The surface that the binder covered on its target, a bacterial protein of the nuclear transport factor 2 family, combined a largely hydrophobic patch between helices with a more polar border of strands and loops. Nothing was measured in the laboratory: every structure and every outcome came from computational prediction.

The target sequence was: MKRKQDQTHTKKKMKVIENYKMAIENSDENLLKEVFASQVRVEVPAGPSVDHPASTASYILSQVAKTAPGIRCDLTADAGNNWFFLCFEGELESQKLQAIDQVHLNNDGKIDHIIIYMRPIPVAQKFAEVIMQRLQPAR

The starting design, an 87-residue minibinder, was: SRRERLERALRYVRYVSAALFFGFFPGMDPEEAVKESYEVMREVDPELAERLEEKVREAGSEEEIEKALQEILSEFEGVLEKKLEEE

Co-folded model of the target and the binder:
């Protein structure tokens, strides 16, 4: 009973993590909304730690693969306590970038906390600049 | 059209939310962002715009201003999405 229940929770959690991975890789805003809790705390390399509504977080994070086309996650690790690490690799303007998303699932199996690490530092800064340029309203 | 105005407001709200996400990246002045957000909101939801002004007035730091703006814009995004569904 306990082992069967644990396997079910693990499969459910891995499904959410796989959906997050695919949503990032495919710029799938709606799938991000489905896996996010109503409020998501997001920490980025250069920005503050702020809670965002799922609609905002999903919209912004759906720009990742549009900014670094072909970005993909080849390594996922279950770190325990509902924390997961997803290692992404991609390119921005022919410069290699590497990122780790440290992702937490709440008790409802929704993502409520994301910490993003990115290297090298000059590319990480440029990545944020390019996203903001893409989001800038038309003049 | 009313739909086009709501869509422009939603794009603006998402842009400011993204700037808050990235720590007012780069060159966005929090005071100017508050003024612009107030003007966008007052045309759609005047009560929410007044609440933004009150929260900013009560804020004691730039961090508290940014938090107030994020919270109110999150609520406003929901208002805009609901109104767009009705169109």
């Amino acid at each position: 009973m306990k082992r069967k229940q644990d396997q079910t929770h693990t499969k459910k959690k891995m499904k959410v993590i796989e959906n997050y991975k695919m949503a990032i890789e495919n710029s799938d805003e709606n799938l991000l909304k489905e896996v996010f809790a109503s409020q998501v705390r997001v920490e980025v390399p250069a920005g503050p730690s702020v809670d965002h509504p799922a609609s905002t977080a999903s919209y912004i994070l759906s720009q990742v693969a549009k900014t670094a086309p072909g970005i993909r996650c080849d390594l996922t690790a279950d770190a325990g306590n509902n924390w997961f690490f997803l290692c992404f690799e991609g390119e921005l303007e022919s410069q290699k970038l590497q990122a780790i998303d440290q992702v937490h699932l709440n008790n409802d199996g929704k993502i409520d906390h994301i910490i993003i690490y990115m290297r090298p530092i000059p590319v990480a800064q440029k990545f944020a600049e390019v996203i903001m340029q893409r989001l800038q309203p038309a003049r | 059209s009313r739909r086009e105005r709501l869509e422009r407001a939603l794009r603006y709200v998402r842009y400011v939310s993204a700037a808050l996400f990235f720590g007012f990246f780069p060159g966005m002045d929090p005071e100017e962002a508050v003024k612009e957000s107030y003007e966008v909101m007052r045309e759609v939801d005047p009560e929410l715009a007044e609440r933004l002004e009150e929260k900013v007035r009560e804020a004691g730091s730039e961090e508290e201003i940014e938090k107030a703006l994020q919270e109110i814009l999150s609520e406003f995004e929901g208002v805009l999405e609901k109104k767009l569904e009705e169109e």

The binder's first helix laid Y15, A18, F21 and F22 against the hydrophobic patch, which included the target's V44, I60, I131 and M132. Its fourth helix ran past the target's V50, P53, S55 and T56. Each candidate was made from, and compared with, the best design so far, here called the parent. All substitutions were in the binder.

The first candidate carried Q70E, at a fourth-helix glutamine that rested against the target's V50. The binder bearing it was predicted to stick better than the starting design, and became the parent. E70 formed a hydrogen bond with the target's H52, suggesting that a carboxylate made better use of this polar strand than the amide had.

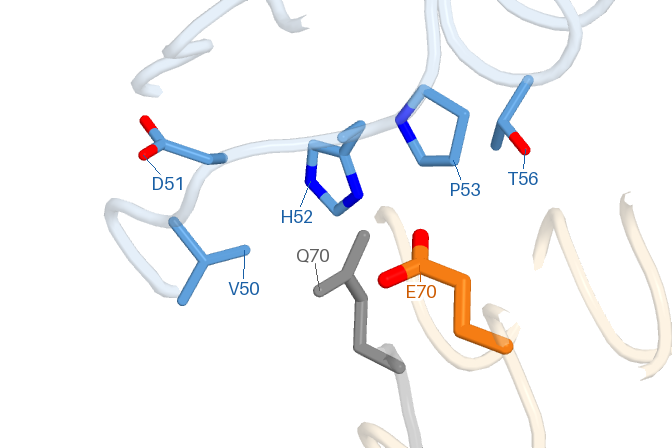
Q70E beside the target's V50, D51 and H52, with the old side chain in gray, the new one in orange and target residues in blue. Dashes in these pictures mark polar contacts in a single prediction; the text follows the consensus of the predictions, so the two can differ.

A19L enlarged a first-helix alanine that only grazed the target's M132. If tested, this candidate would be expected to come out behind the parent. The leucine did pack against M132, but the binder's F24 lost the target's A128 and M132, and its F22 lost V44. The added bulk probably displaced its neighbours.

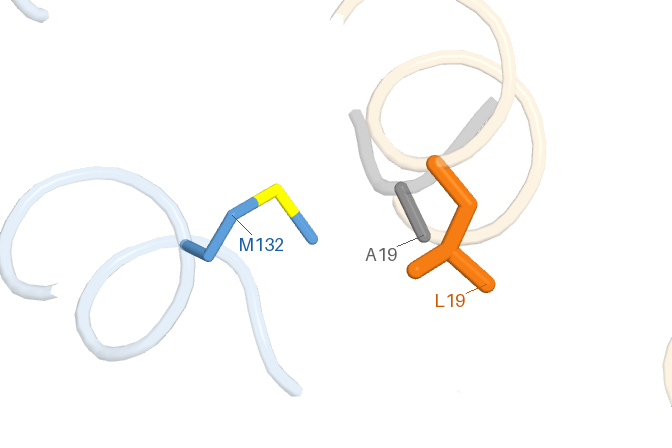
A19L with the target's M132.

F21Y added a hydroxyl to a ring lying among the target's V42, V44, H52 and I60. With it in place, predicted binding fell sharply. The model could not place the binder reliably, so no new contacts could be read; the site may have had too little room for a longer aromatic side chain.

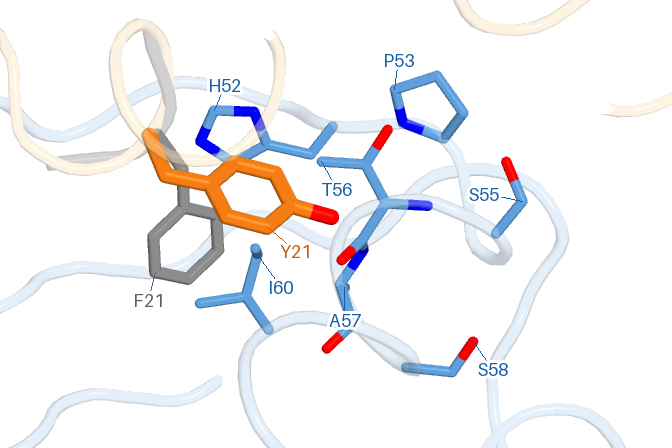
F21Y laid onto the parent's pose, near the target's H52, T56, A57 and I60.

F21N+S74N replaced the same ring along with a fourth-helix serine that touched the target's P53. This binder was predicted to hold the target better than the parent, and both substitutions were carried forward. N21 hydrogen-bonded to the target's H52 and to the backbone of V42 and P48, while N74 bonded to Q39 and the backbone of D51. Short amides, which both donate and accept hydrogen bonds, plausibly suited these exposed backbone groups, although the credit could not be divided.

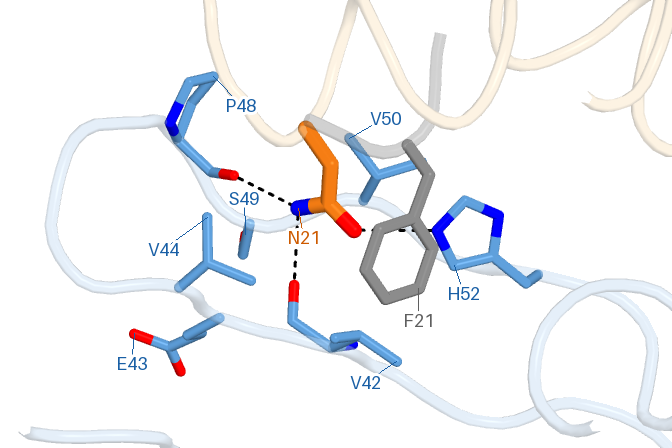
F21N among the target's V42, P48, V50 and H52.

E70R reversed the charge of a residue that now touched the target's V50 and bonded to the backbone of D51, close to that aspartate's own negative charge. In a test, it would be expected to trail the parent. Arginine kept the V50 contact but not the hydrogen bond, which may have mattered more than relieving the repulsion.

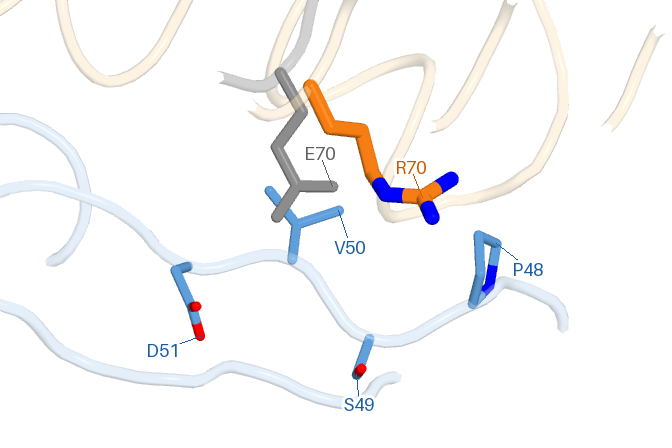
E70R near the target's V50 and D51.

Y15L+N21F altered the tyrosine covering the target's M132, L135, Q136 and P137, and the asparagine bonded to H52 and the nearby backbone. With this pair in place, predicted binding dropped steeply. No dependable arrangement of the complex emerged, and either substitution could have been responsible.

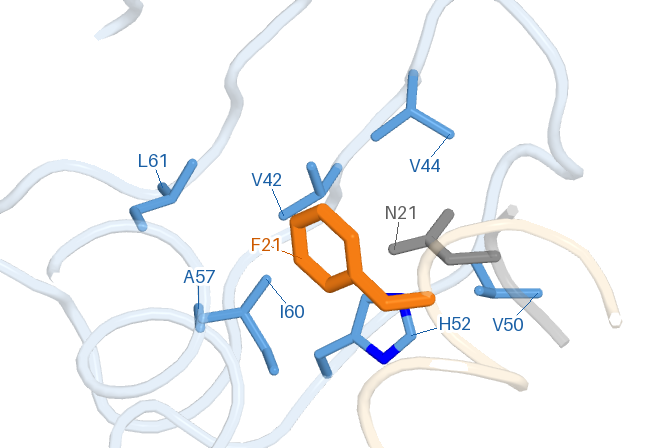
N21F among the target's V42, V44, H52 and I60.

N21F was then made alone, again removing the amide that bonded to the target's V42, P48 and H52. The resulting binder was predicted to stick far less well than the parent. The ring packed against the target's V42, V44, H52, I60 and L61, but the asparagine's hydrogen bonds were gone, and the binder's R14 lost S55 and T56. In this background, hydrophobic packing seemed a poor exchange for a compact polar residue.

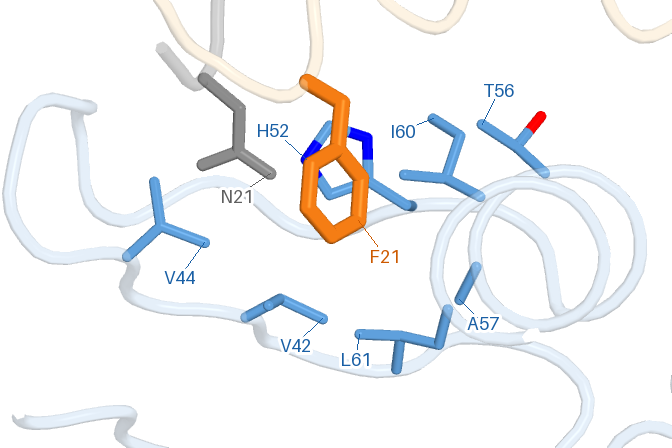
N21F with the target's V42, V44, H52, I60 and L61.

N21S+E77N shortened that asparagine and a fourth-helix glutamate that touched the target's P53 and bonded to S55 and T56. If tested, the pair would be expected to finish about level with the parent, which was retained. S21 still bonded to the target's H52, and N77 to S55 and T56. Smaller polar residues apparently preserved enough of the network, though one substitution could have offset the other.

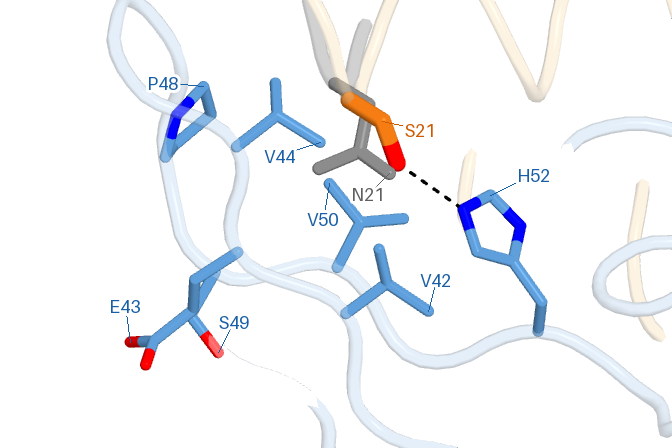
N21S near the target's V42, P48 and H52.

Y15R+G27L changed the tyrosine lying over the target's M132 and L135 to P137, and a loop glycine whose backbone bonded to Q136. Predicted binding fell a long way, and the binder's position became uncertain. A charge on a hydrophobic patch, or a side chain that restricted the loop, could each have accounted for this.

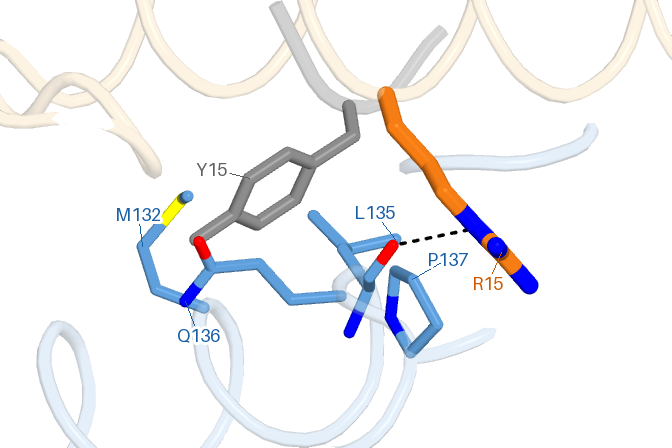
Y15R beside the target's M132, L135, Q136 and P137.

N21W put the largest side chain in place of the asparagine bonded to the target's V42, P48 and H52. The binder bearing it was predicted to stick much worse than the parent. Tryptophan packed widely, reaching the target's I60 and L61, and even bonded to H52, but the side-chain bonds to the target's backbone were lost. Since every aromatic substitution here had fared badly, bulk was a likelier problem than polarity alone.

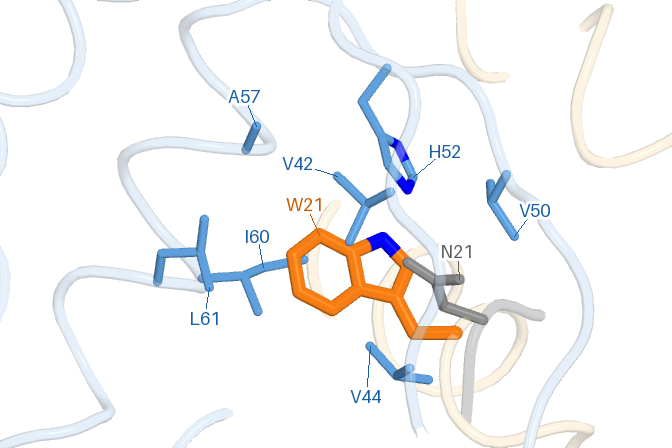
N21W among the target's V42, V44, H52, I60 and L61.

Y12N+Y15I removed two first-helix tyrosines, the former touching the target's P137 and the latter spanning M132, L135, Q136 and P137. On testing, this candidate would be expected to fall behind the parent. N12 made no lasting contact, and I15 reached only L135 and P137. The smaller side chains probably left this end of the patch poorly covered, though their shares of the loss were unknown.

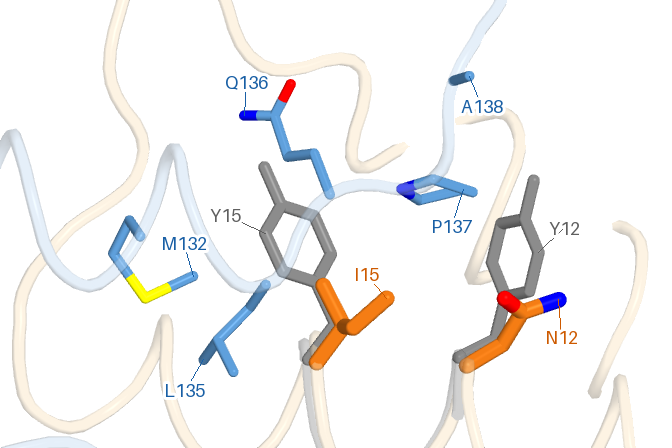
Y12N+Y15I near the target's M132, L135, Q136 and P137.

E81D shortened a fourth-helix glutamate that hydrogen-bonded to the target's S55. With it in place, predicted binding rose markedly, and the candidate became the parent. D81 kept that bond, and the binder's R14 gained one to the backbone of S55, while its F24 and G27 lost contacts. The less flexible aspartate may have steadied the bonding around S55, but the contacts did not explain so large a gain.

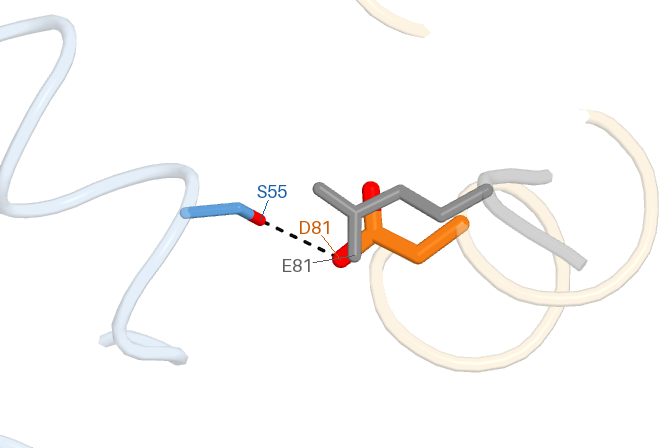
E81D with the target's S55.

M41I+E77Q combined a second-helix methionine that had no persistent target contact with the glutamate that lay against the target's P53 and T56 and bonded to T56. This binder was predicted to stick less well than the parent. I41 stayed clear of the target, while Q77 kept the hydrogen bond and the P53 contact but packed less against T56. The cost could have arisen there or within the binder's own fold.

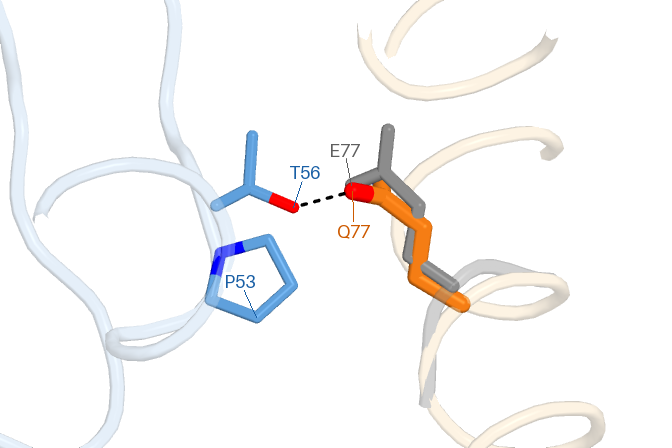
E77Q near the target's P53 and T56.

E66M replaced a fourth-helix glutamate that did not steadily touch the target. If tested, it would be expected to come out about even with the parent, and it was not kept. Methionine likewise found no partner, which probably explained the indifference, although the binder's R11 gained a bond to the target's Y59.

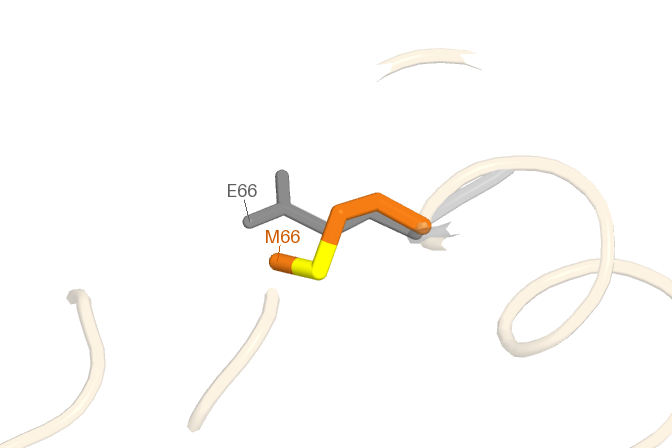
E66M, with no target residue close enough to be drawn.

F22L+E70F exchanged the ring that sat against the target's V44, A128, I131 and M132, and the glutamate bonded to the backbone of D51. With both in place, predicted binding fell heavily, and the model settled on no reliable complex. The pair shrank a central hydrophobic residue and removed a hydrogen-bonding group, so neither could be singled out.

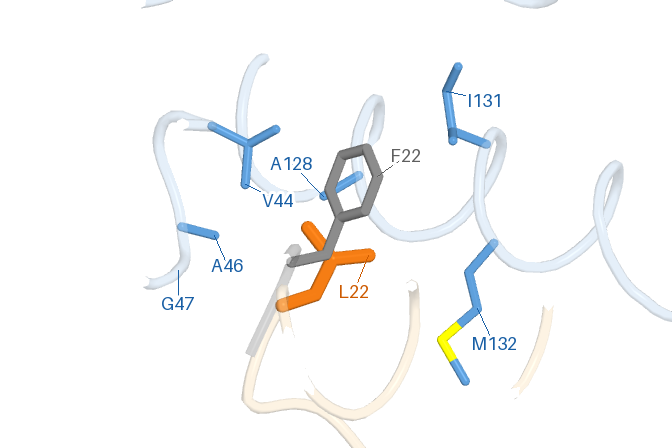
F22L among the target's V44, A128, I131 and M132.

E77Q was next made by itself, neutralising the glutamate beside the target's P53 and T56. The binder bearing it was predicted to stick more weakly than the parent, so M41I was not needed to account for the earlier loss. Q77 kept the same contacts, which left the result largely unexplained. A carboxylate may have accepted the T56 hydrogen bond more strongly, yet asparagine had been tolerated here alongside N21S, so charge was not a strict requirement.

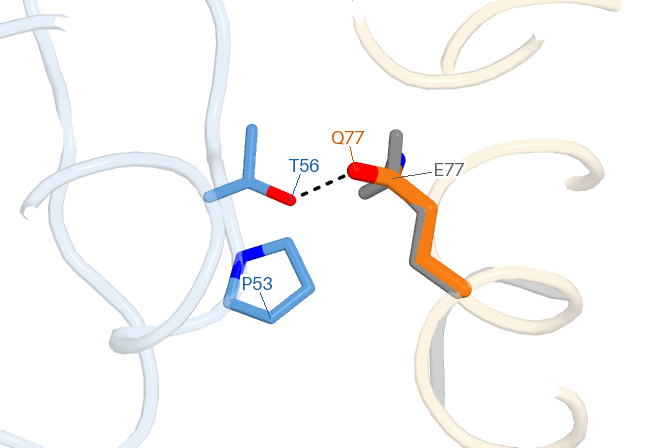
E77Q with the target's P53 and T56.

F25P+E53L changed a loop phenylalanine and a third-helix glutamate of the binder, neither then in steady contact with the target. In a test, the pair would be expected to come out ahead of the parent, and both were carried forward. P25 just brushed the target's M132, L53 stayed away from the interface, and the binder's F22 regained I60. A stiffer loop or a more stable helix may have helped indirectly, but the two effects were not separated.

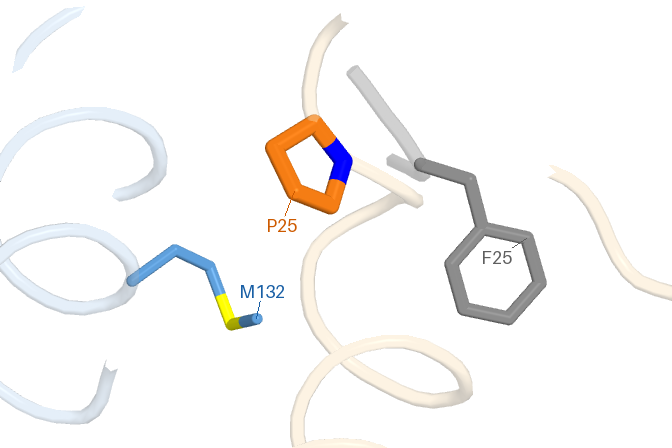
F25P near the target's M132.

R14I replaced a first-helix arginine that bonded to the target's S55 and T56 and lay against T56 and Y59. With it in place, predicted binding stayed about level, and the parent was retained. Isoleucine made no such bonds but packed against the target's T56, Y59 and I60, so hydrophobic contact seemed to compensate.

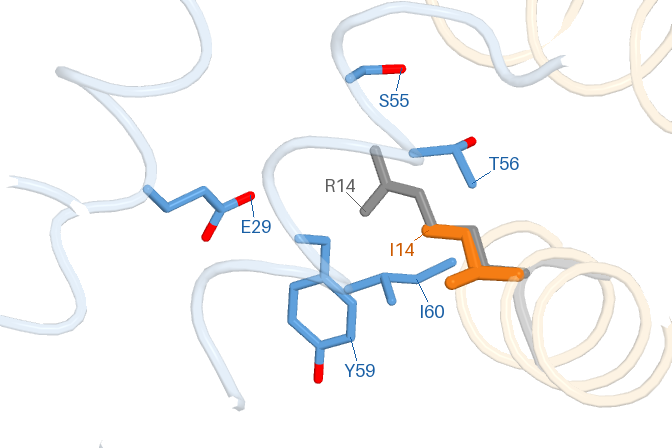
R14I near the target's S55, T56, Y59 and I60.

F22Y added a hydroxyl to the ring enclosed by the target's V44, I60, A128, I131 and M132. This binder was predicted to stick far worse than the parent. Tyrosine kept most of those neighbours but lost I60 and formed no hydrogen bond to the target, suggesting that the hydroxyl was buried without a partner.

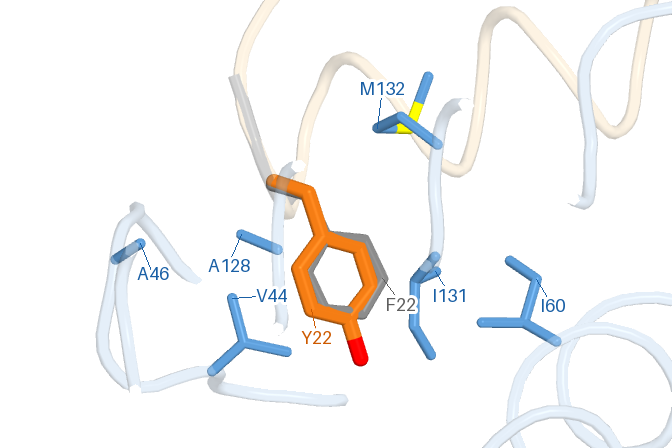
F22Y among the target's V44, I60, A128, I131 and M132.

The best design overall therefore carried F21N+F25P+E53L+Q70E+S74N+E81D. Its interface was modelled with confidence, and it was predicted to bind far better than the starting design.

Its sequence was: SRRERLERALRYVRYVSAALNFGFPPGMDPEEAVKESYEVMREVDPELAERLLEKVREAGSEEEIEKALEEILNEFEGVLDKKLEEE

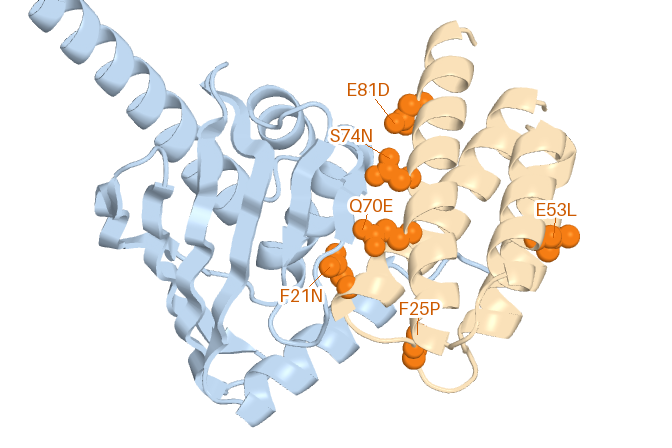
The final complex, with the target in pale blue, the binder in pale orange and the side chains that differ from the start as orange spheres.

Taken together, the predictions favored a binder with a close-fitting hydrophobic centre and a polar border. At the centre, they favored phenylalanine at binder position 22 against the target's V44, I60, I131 and M132, with A18 alongside and a small residue at 19. Tyrosine at 15 appeared well suited to the target's M132 and L135 to P137, although it was only ever replaced in combination. Position 21 called for a small polar side chain able to reach the target's H52, with asparagine also bonding to the backbone, while position 14 accepted either arginine or isoleucine.

Along the fourth helix, the predictions favored glutamate at 70 by the target's D51 and H52, glutamate over glutamine at 77 by T56, and above all aspartate at 81 by S55. Asparagine at 74, facing the target's Q39 and D51, belonged to an improving pair, as did P25 and L53 in the binder. The predictions weighed against aromatic rings at 21, a hydroxyl on the ring at 22, leucine's bulk at 19 and arginine at 70, and they repeatedly gave no reward for extra packing that came at the expense of well-placed hydrogen bonds or neighbouring contacts.